# Design review: an antibody Fv against ribosomal protein bS16

The target is bacterial small ribosomal subunit protein bS16.

Target sequence: MAVHLRLARTGRHKRPMYRVVAADSRKARDGRFIEILGIFDPLKEAGVPELKQERVLTWLHQGAQPTVTVRTLLRRAGVWKQFEAEKSAKEKAPAEKSTQKKASAKA

Starting Fv, numbered sequentially along each chain: VH: QVELVQSGAEVKKPGESLKISCKGSGYNLADYLTGWVRQAPGKGLEWMGIISVDTSDQRYSPSFQGQVTISADKSISTAYLQWSSLKASDTAMYYCATKRVVQTALLYWGQGTLVTVSS VL: DIALTQPASVSGSPGQSITISCTGTSSDVGYEFEFSWYQQHPGKAPKLMIYDDTKRFSGVSNRFSGSKSGNTASLTISGLQAEDEADYYCSSFDSKKSPRVFGGGTKLTVL

Every structure and outcome here is a computed prediction, not a laboratory measurement.

## Trial 1

Glycine goes in place of heavy-chain Thr55, which rests against target Lys14 and Pro16. The light chain takes histidine in place of Ser95, methionine in place of Ser98 and glycine in place of Pro99, all positions with little or no target contact.

In a word, the prediction is worse, and the starting design remains the current lead. No reliable pose emerges. The new glycines may loosen their loops, but no substitution is tested alone.

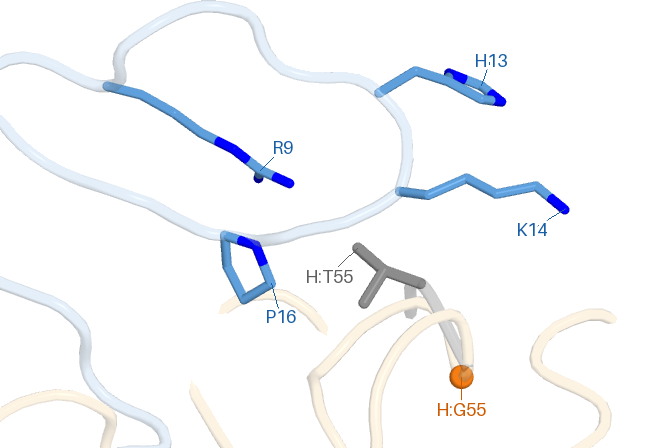
Glycine (orange) in place of heavy-chain Thr55 (gray), overlaid on the earlier pose, with target Arg9, His13, Lys14 and Pro16 (blue). Only one of the repeated predictions is pictured each time, with dashes for its possible hydrogen bonds; the text follows the consensus of the predictions, so the two can differ.

## Trial 2

Asparagine goes in place of heavy-chain Ser52, a CDR-H2 residue that grazes target Leu43.

Applied to the current lead, it is predicted to disfavor binding and is dropped. The variant cannot be placed with confidence, so crowding by the larger amide is only a guess.

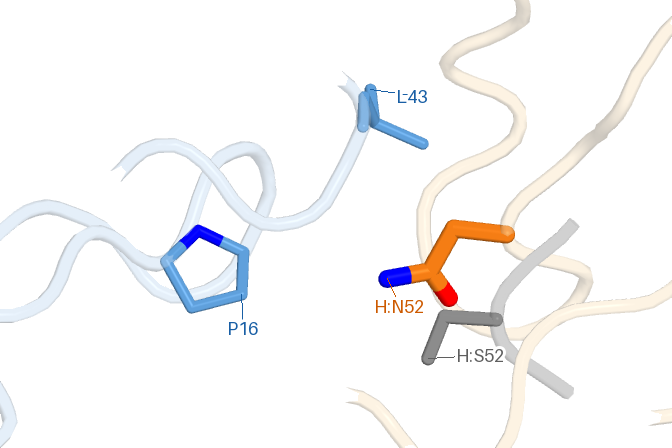
Asparagine in place of heavy-chain Ser52, with target Pro16 and Leu43.

## Trial 3

Arginine goes in place of heavy-chain Thr55, beside target Lys14 and Pro16, and aspartate in place of light-chain Tyr31, which has no lasting contact.

Introducing the pair raises predicted affinity, and both carry forward. The arginine hydrogen-bonds to the backbone of target Thr10, Gly11 and Lys14 and lies against Met17, while the aspartate forms a salt bridge with target Lys81. Either could help; the backbone bonds plausibly offset the like charge of nearby target Arg9.

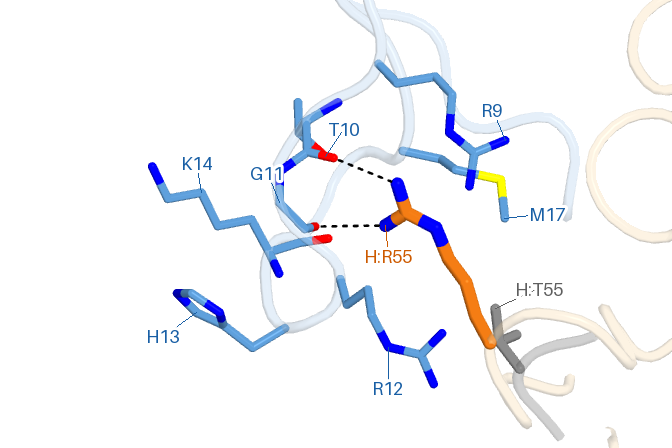
Arginine in place of heavy-chain Thr55, with target Arg9 through Lys14 and Met17.

## Trial 4

Histidine goes in place of heavy-chain Val102, which sits against target Phe40, Thr69, Thr72 and Leu73 and makes a backbone hydrogen bond to Arg76. The light chain takes proline in place of Phe93, which touches target Ala46, and glycines in place of the peripheral Ser95 and Ser98.

This variant is predicted to bind far more loosely and is set aside. It has no dependable pose. A polar ring may suit the largely hydrophobic patch poorly, or CDR-L3 may lose its shape.

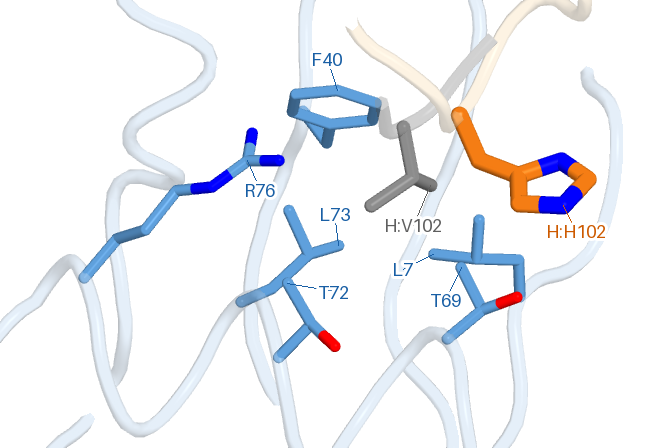
Histidine in place of heavy-chain Val102, with target Phe40, Thr69, Thr72 and Leu73.

## Trial 5

Proline goes in place of heavy-chain Val101, which meets target Tyr18 and Pro42.

The computed verdict is better, and the proline joins the current lead. Its partners are the same, so contacts do not explain the gain. The ring may hold CDR-H3 in a useful shape.

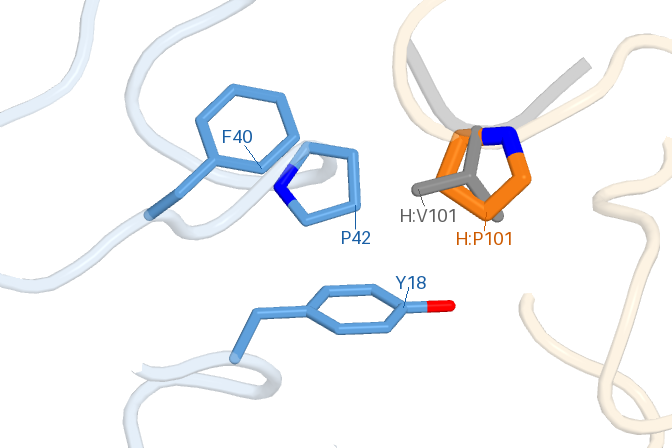
Proline in place of heavy-chain Val101, with target Tyr18, Phe40 and Pro42.

## Trial 6

Phenylalanine goes in place of heavy-chain Val102, on the patch around target Phe40. Tyrosine returns in place of light-chain Asp31, which has no stable partner in the current lead.

Together they disfavor binding in the model, and neither is kept. The phenylalanine reaches target Leu7 and Tyr18 but gives up Thr72 and Leu73, while the tyrosine stays unengaged. Losing those helix contacts may be a poor trade in this design.

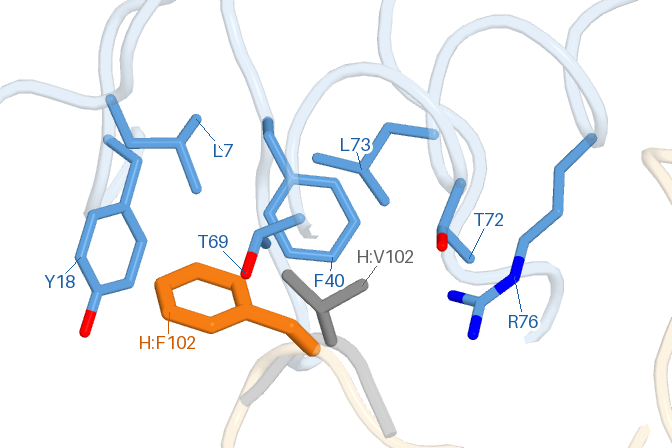
Phenylalanine in place of heavy-chain Val102, with target Leu7, Tyr18, Thr72 and Leu73.

## Trial 7

Phenylalanine again goes in place of heavy-chain Val102, beside target Phe40, now with aspartate in place of light-chain Lys97, which has no regular contact.

Introducing these lowers expected affinity, so the current lead stands. The ring makes the same exchange of partners and the aspartate finds none, which casts suspicion on the shared phenylalanine.

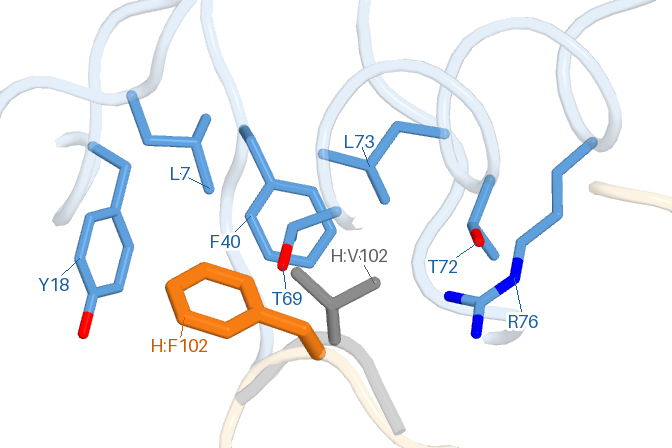
Phenylalanine in place of heavy-chain Val102, with target Leu7, Tyr18, Phe40 and Thr69.

## Trial 8

The heavy chain takes lysine in place of Ala30, which brushes target Arg9 and Tyr18, and serine in place of Asp57, which pairs with target Arg15 and touches Leu43. The light chain takes tyrosine in place of Asp31 and lysine in place of Arg100, both unengaged.

The variant is predicted to bind much like the current lead, which stays. The salt bridge to target Arg15 disappears, while heavy-chain Lys30 gains packing and a backbone hydrogen bond with target Arg9. These effects may cancel.

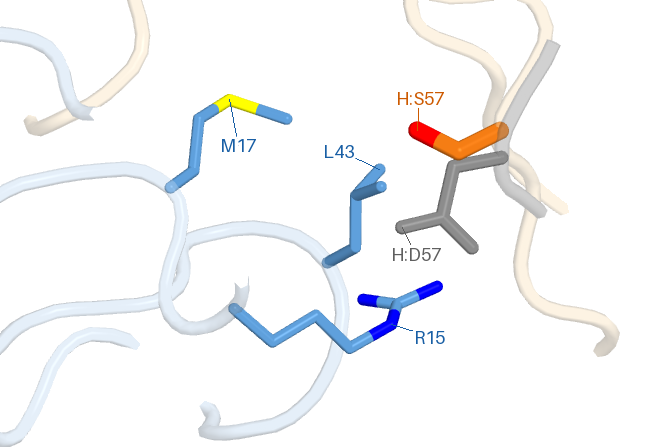
Serine in place of heavy-chain Asp57, with target Arg15, Met17 and Leu43.

## Trial 9

Threonine returns in place of heavy-chain Arg55, which hydrogen-bonds to target Thr10, Gly11 and Lys14 and touches Met17.

In short, the prediction is far worse, and arginine stays. Threonine only rests on target Pro16, probably too short to reach the same backbone groups. This lone substitution shows how much the position matters.

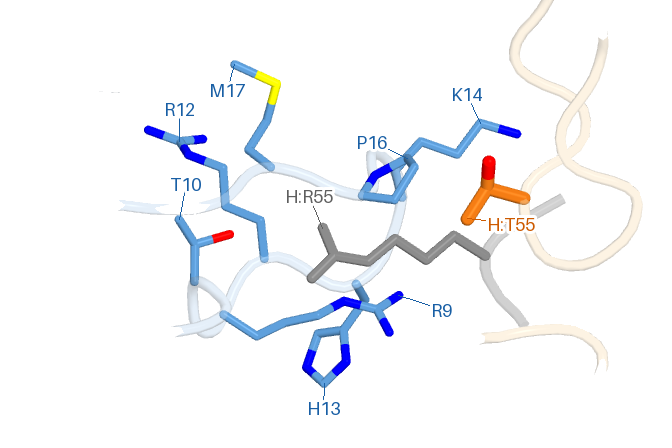
Threonine in place of heavy-chain Arg55, with target Thr10, Lys14, Pro16 and Met17.

## Trial 10

Phenylalanine goes in place of heavy-chain Val102, on the target's Phe40 patch, and aspartate in place of light-chain Glu32, which skims target Arg75 and Arg76.

Applied to the current lead, the pair is expected to disfavor binding and is dropped. The aspartate gains a backbone hydrogen bond to target Arg75 and leans on Arg76. That apparently fails to offset the phenylalanine, which again leaves target Thr72 and Leu73.

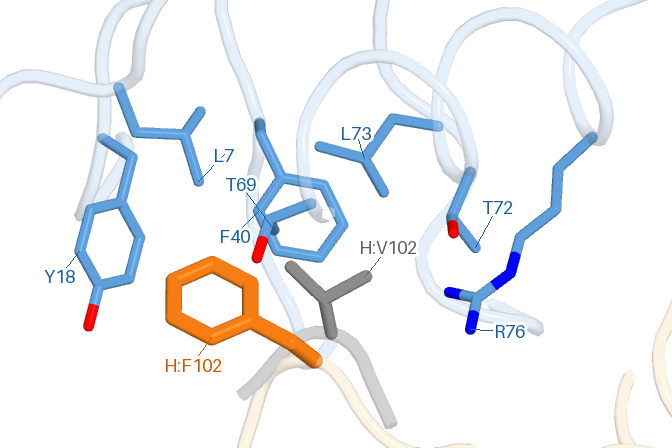
Phenylalanine in place of heavy-chain Val102, with target Phe40, Thr72, Leu73 and Arg76.

## Trial 11

The heavy chain takes leucine in place of Ile50, asparagine in place of Arg55 and proline in place of Asp57. The old residues respectively engage target Leu43, the Thr10–Lys14 loop and Arg15. Valine also goes in place of light-chain Phe93, beside target Ala46.

Introducing all four sharply lowers predicted affinity, and none is kept. The asparagine bonds to target Arg9 and His13, but the arginine's backbone bonds and the salt bridge to target Arg15 are gone. Those losses probably contribute.

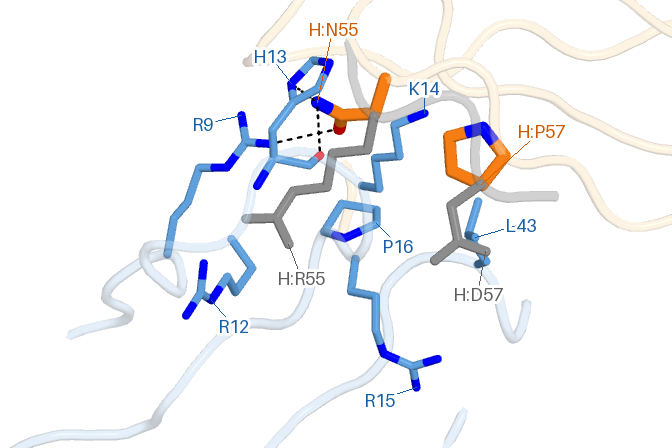
Asparagine and proline in place of heavy-chain Arg55 and Asp57, with target Arg9, His13, Arg15 and Pro16.

## Trial 12

Threonine goes in place of heavy-chain Arg55, the partner of the target's Thr10–Lys14 loop, and aspartate in place of light-chain Glu32, at the edge of target Arg75 and Arg76.

The modelled binding is far looser, so the current lead holds. Threonine touches target Lys14 and Pro16 without hydrogen bonds, and the aspartate makes only glancing contacts. Trial 9 points to the missing arginine as the main cause.

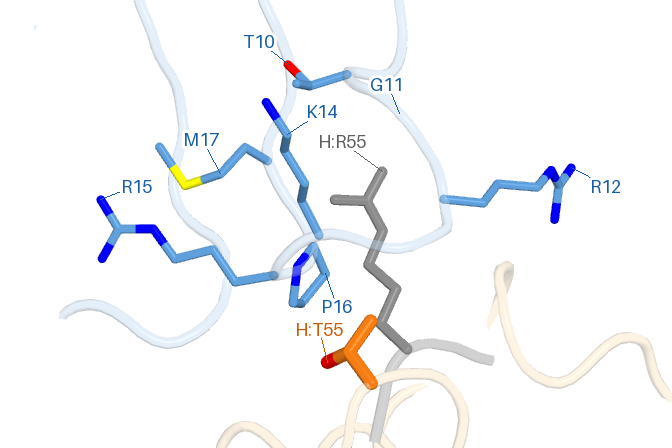
Threonine in place of heavy-chain Arg55, with target Thr10, Gly11, Lys14 and Pro16.

## Trial 13

Glutamines go in place of heavy-chain Arg55, on that same target loop, and heavy-chain Arg59, against target Leu43.

The computed verdict is much worse, and both arginines stay. Heavy-chain Gln55 bonds to the backbone of target Arg15, and heavy-chain Gln59 to that of target Leu43. These bonds seem a poor replacement for those to target Thr10, Gly11 and Lys14.

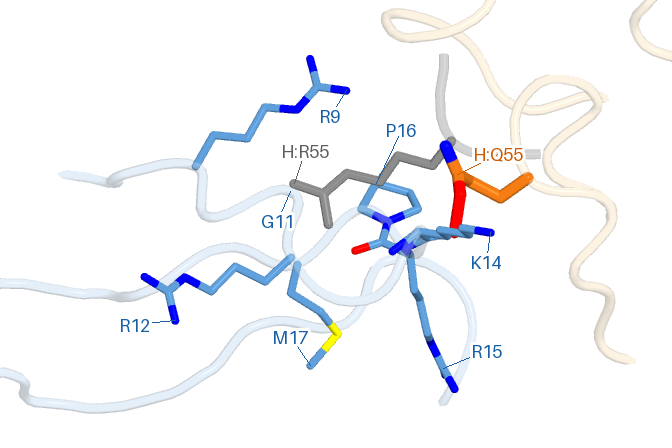
Glutamine in place of heavy-chain Arg55, with target Gly11, Lys14, Arg15 and Pro16.

## Trial 14

Threonine goes in place of the loop-binding heavy-chain Arg55, with glutamine in place of light-chain Phe33, which has no consistent contact.

Together they are predicted to disfavor binding, and neither advances. Threonine meets only target Pro16, while glutamine brushes target Ala46, Val48 and Arg76. Losing arginine is again the likely cost; the contacts do not clearly explain why the drop is smaller than in trial 9.

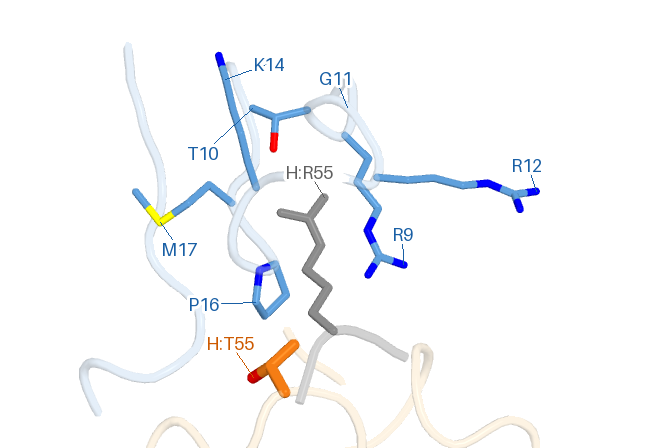
Threonine in place of heavy-chain Arg55, with target Thr10, Gly11, Pro16 and Met17.

## Trial 15

The light chain takes tyrosine in place of Asp31 and aspartate in place of Lys97. Neither old residue holds a steady contact.

Introducing the pair raises modelled affinity, and both enter the current lead. The tyrosine settles against target Val48 and Ala77, and the aspartate approaches target Lys44. Nearby, light-chain Glu32 bonds backbone to backbone with target Arg76, and light-chain Phe33 meets target Ala46. Removing a positive charge near target Lys44 may help the light chain seat more closely. Each substitution appears earlier in other company without a gain, so they may depend on each other.

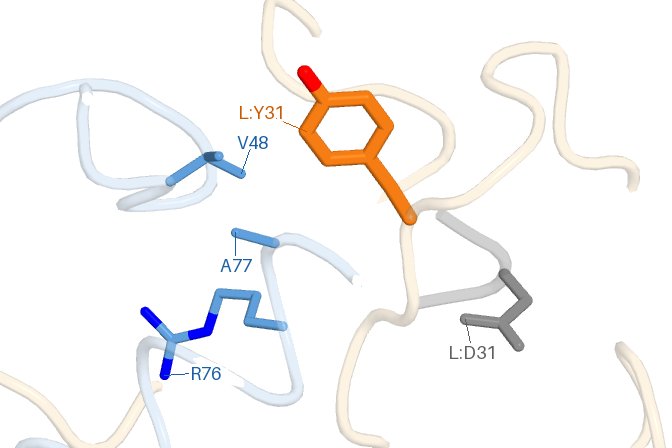
Tyrosine in place of light-chain Asp31, with the old binder overlaid on the new pose beside target Val48, Arg76 and Ala77.

## Trial 16

The heavy chain takes threonine in place of Ser52, valine in place of Pro101 and phenylalanine in place of Val102. The serine grazes target Met17 and Leu43, the proline meets target Tyr18 and Pro42, and the old valine covers the target's Phe40 patch. Aspartate goes in place of light-chain Glu32, the backbone partner of target Arg76.

This variant is predicted to bind more tightly and becomes the current lead. The aspartate keeps the backbone bond and adds a salt bridge to target Arg75, while contacts at heavy-chain positions 52 and 101 change little. The phenylalanine has the same partners as in its losing trials, so they do not explain the reversal. A neighboring valine may accommodate it better than proline, or the new salt bridge may outweigh its cost.

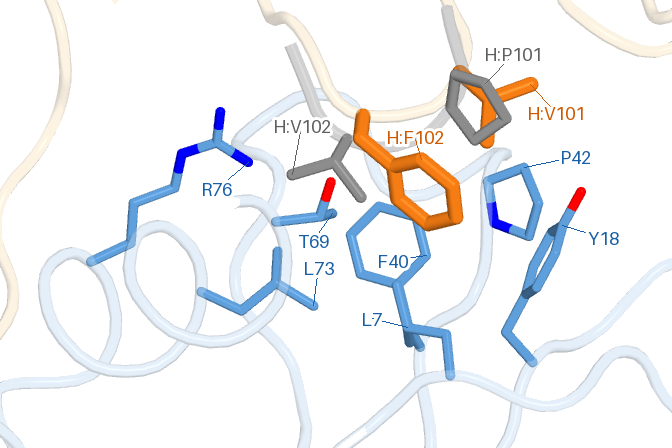
Valine and phenylalanine in place of heavy-chain Pro101 and Val102, with target Leu7, Tyr18, Phe40 and Pro42.

## Trial 17

Phenylalanine goes in place of heavy-chain Arg55, which now bonds to the backbone of target Arg12 and His13. Isoleucine goes in place of heavy-chain Val101, against target Tyr18 and Pro42.

In a word, the prediction is neutral, and the current lead is retained. Isoleucine keeps the same partners, and phenylalanine lies along target Lys14, Arg15 and Pro16. Broad packing and relief of repulsion from target Arg9 may make up for the lost bonds, though isoleucine could also compensate.

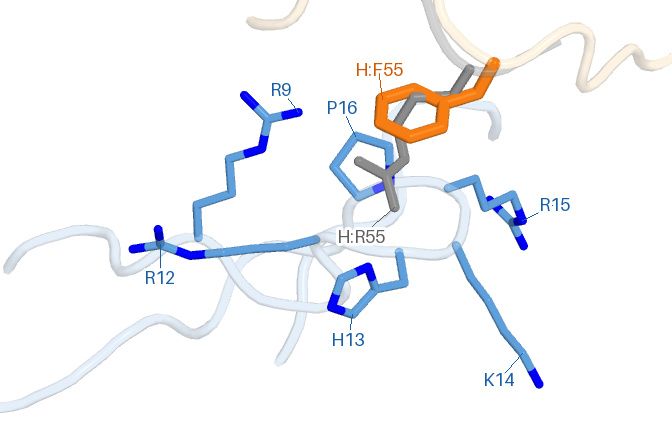
Phenylalanine in place of heavy-chain Arg55, with target Arg9 and Arg12 through Pro16.

## The final design

The best design comes from trial 16 and is predicted to be far better than the start. It differs by heavy-chain Thr52, Arg55 and Phe102 and light-chain Asp32 and Asp97.

Final sequence: VH: QVELVQSGAEVKKPGESLKISCKGSGYNLADYLTGWVRQAPGKGLEWMGIITVDRSDQRYSPSFQGQVTISADKSISTAYLQWSSLKASDTAMYYCATKRVFQTALLYWGQGTLVTVSS VL: DIALTQPASVSGSPGQSITISCTGTSSDVGYDFEFSWYQQHPGKAPKLMIYDDTKRFSGVSNRFSGSKSGNTASLTISGLQAEDEADYYCSSFDSKDSPRVFGGGTKLTVL

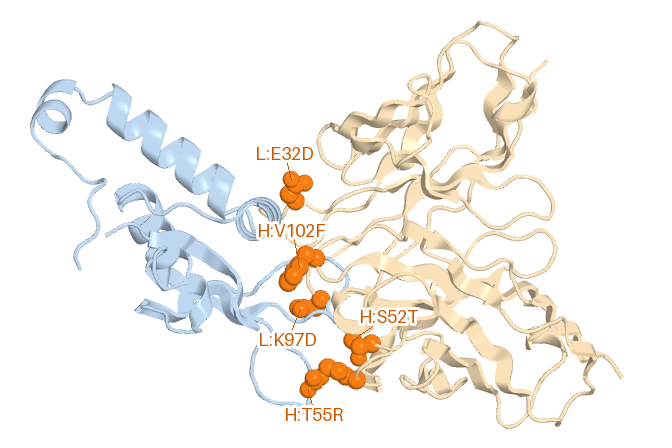
The final complex, with the target pale blue, the binder pale orange and side chains that differ from the start as orange spheres.

## What this target wants

The predictions favor a large side chain at heavy-chain position 55. Arginine reaches the target's loop backbone, and phenylalanine holds level in one combination. Designs with glycine, threonine, asparagine or glutamine there fare worse.

They also favor hydrophobic residues in CDR-H3, against target Tyr18, Phe40 and Pro42. Proline beats valine at heavy-chain position 101 when valine follows it. Heavy-chain Phe102 appears in a winner only with Val101, Thr52 and the revised light chain, and every variant pairing it with Pro101 loses.

Around this core, acidic residues match the target's basic surface. Heavy-chain Asp54 pairs with target Arg9, light-chain Asp32, Glu34 and Asp52 gather at target Arg75 and Arg76, and light-chain Asp97 pairs with target Lys44. Aromatic light-chain Tyr31, Phe33 and Phe93 cover the area around target Ala46 and Val48.

The predictions argue against asparagine at heavy-chain position 52. Less certainly, since they are tested only in groups, histidine at heavy-chain position 102 and new glycines or prolines in CDR-L3 are also best avoided.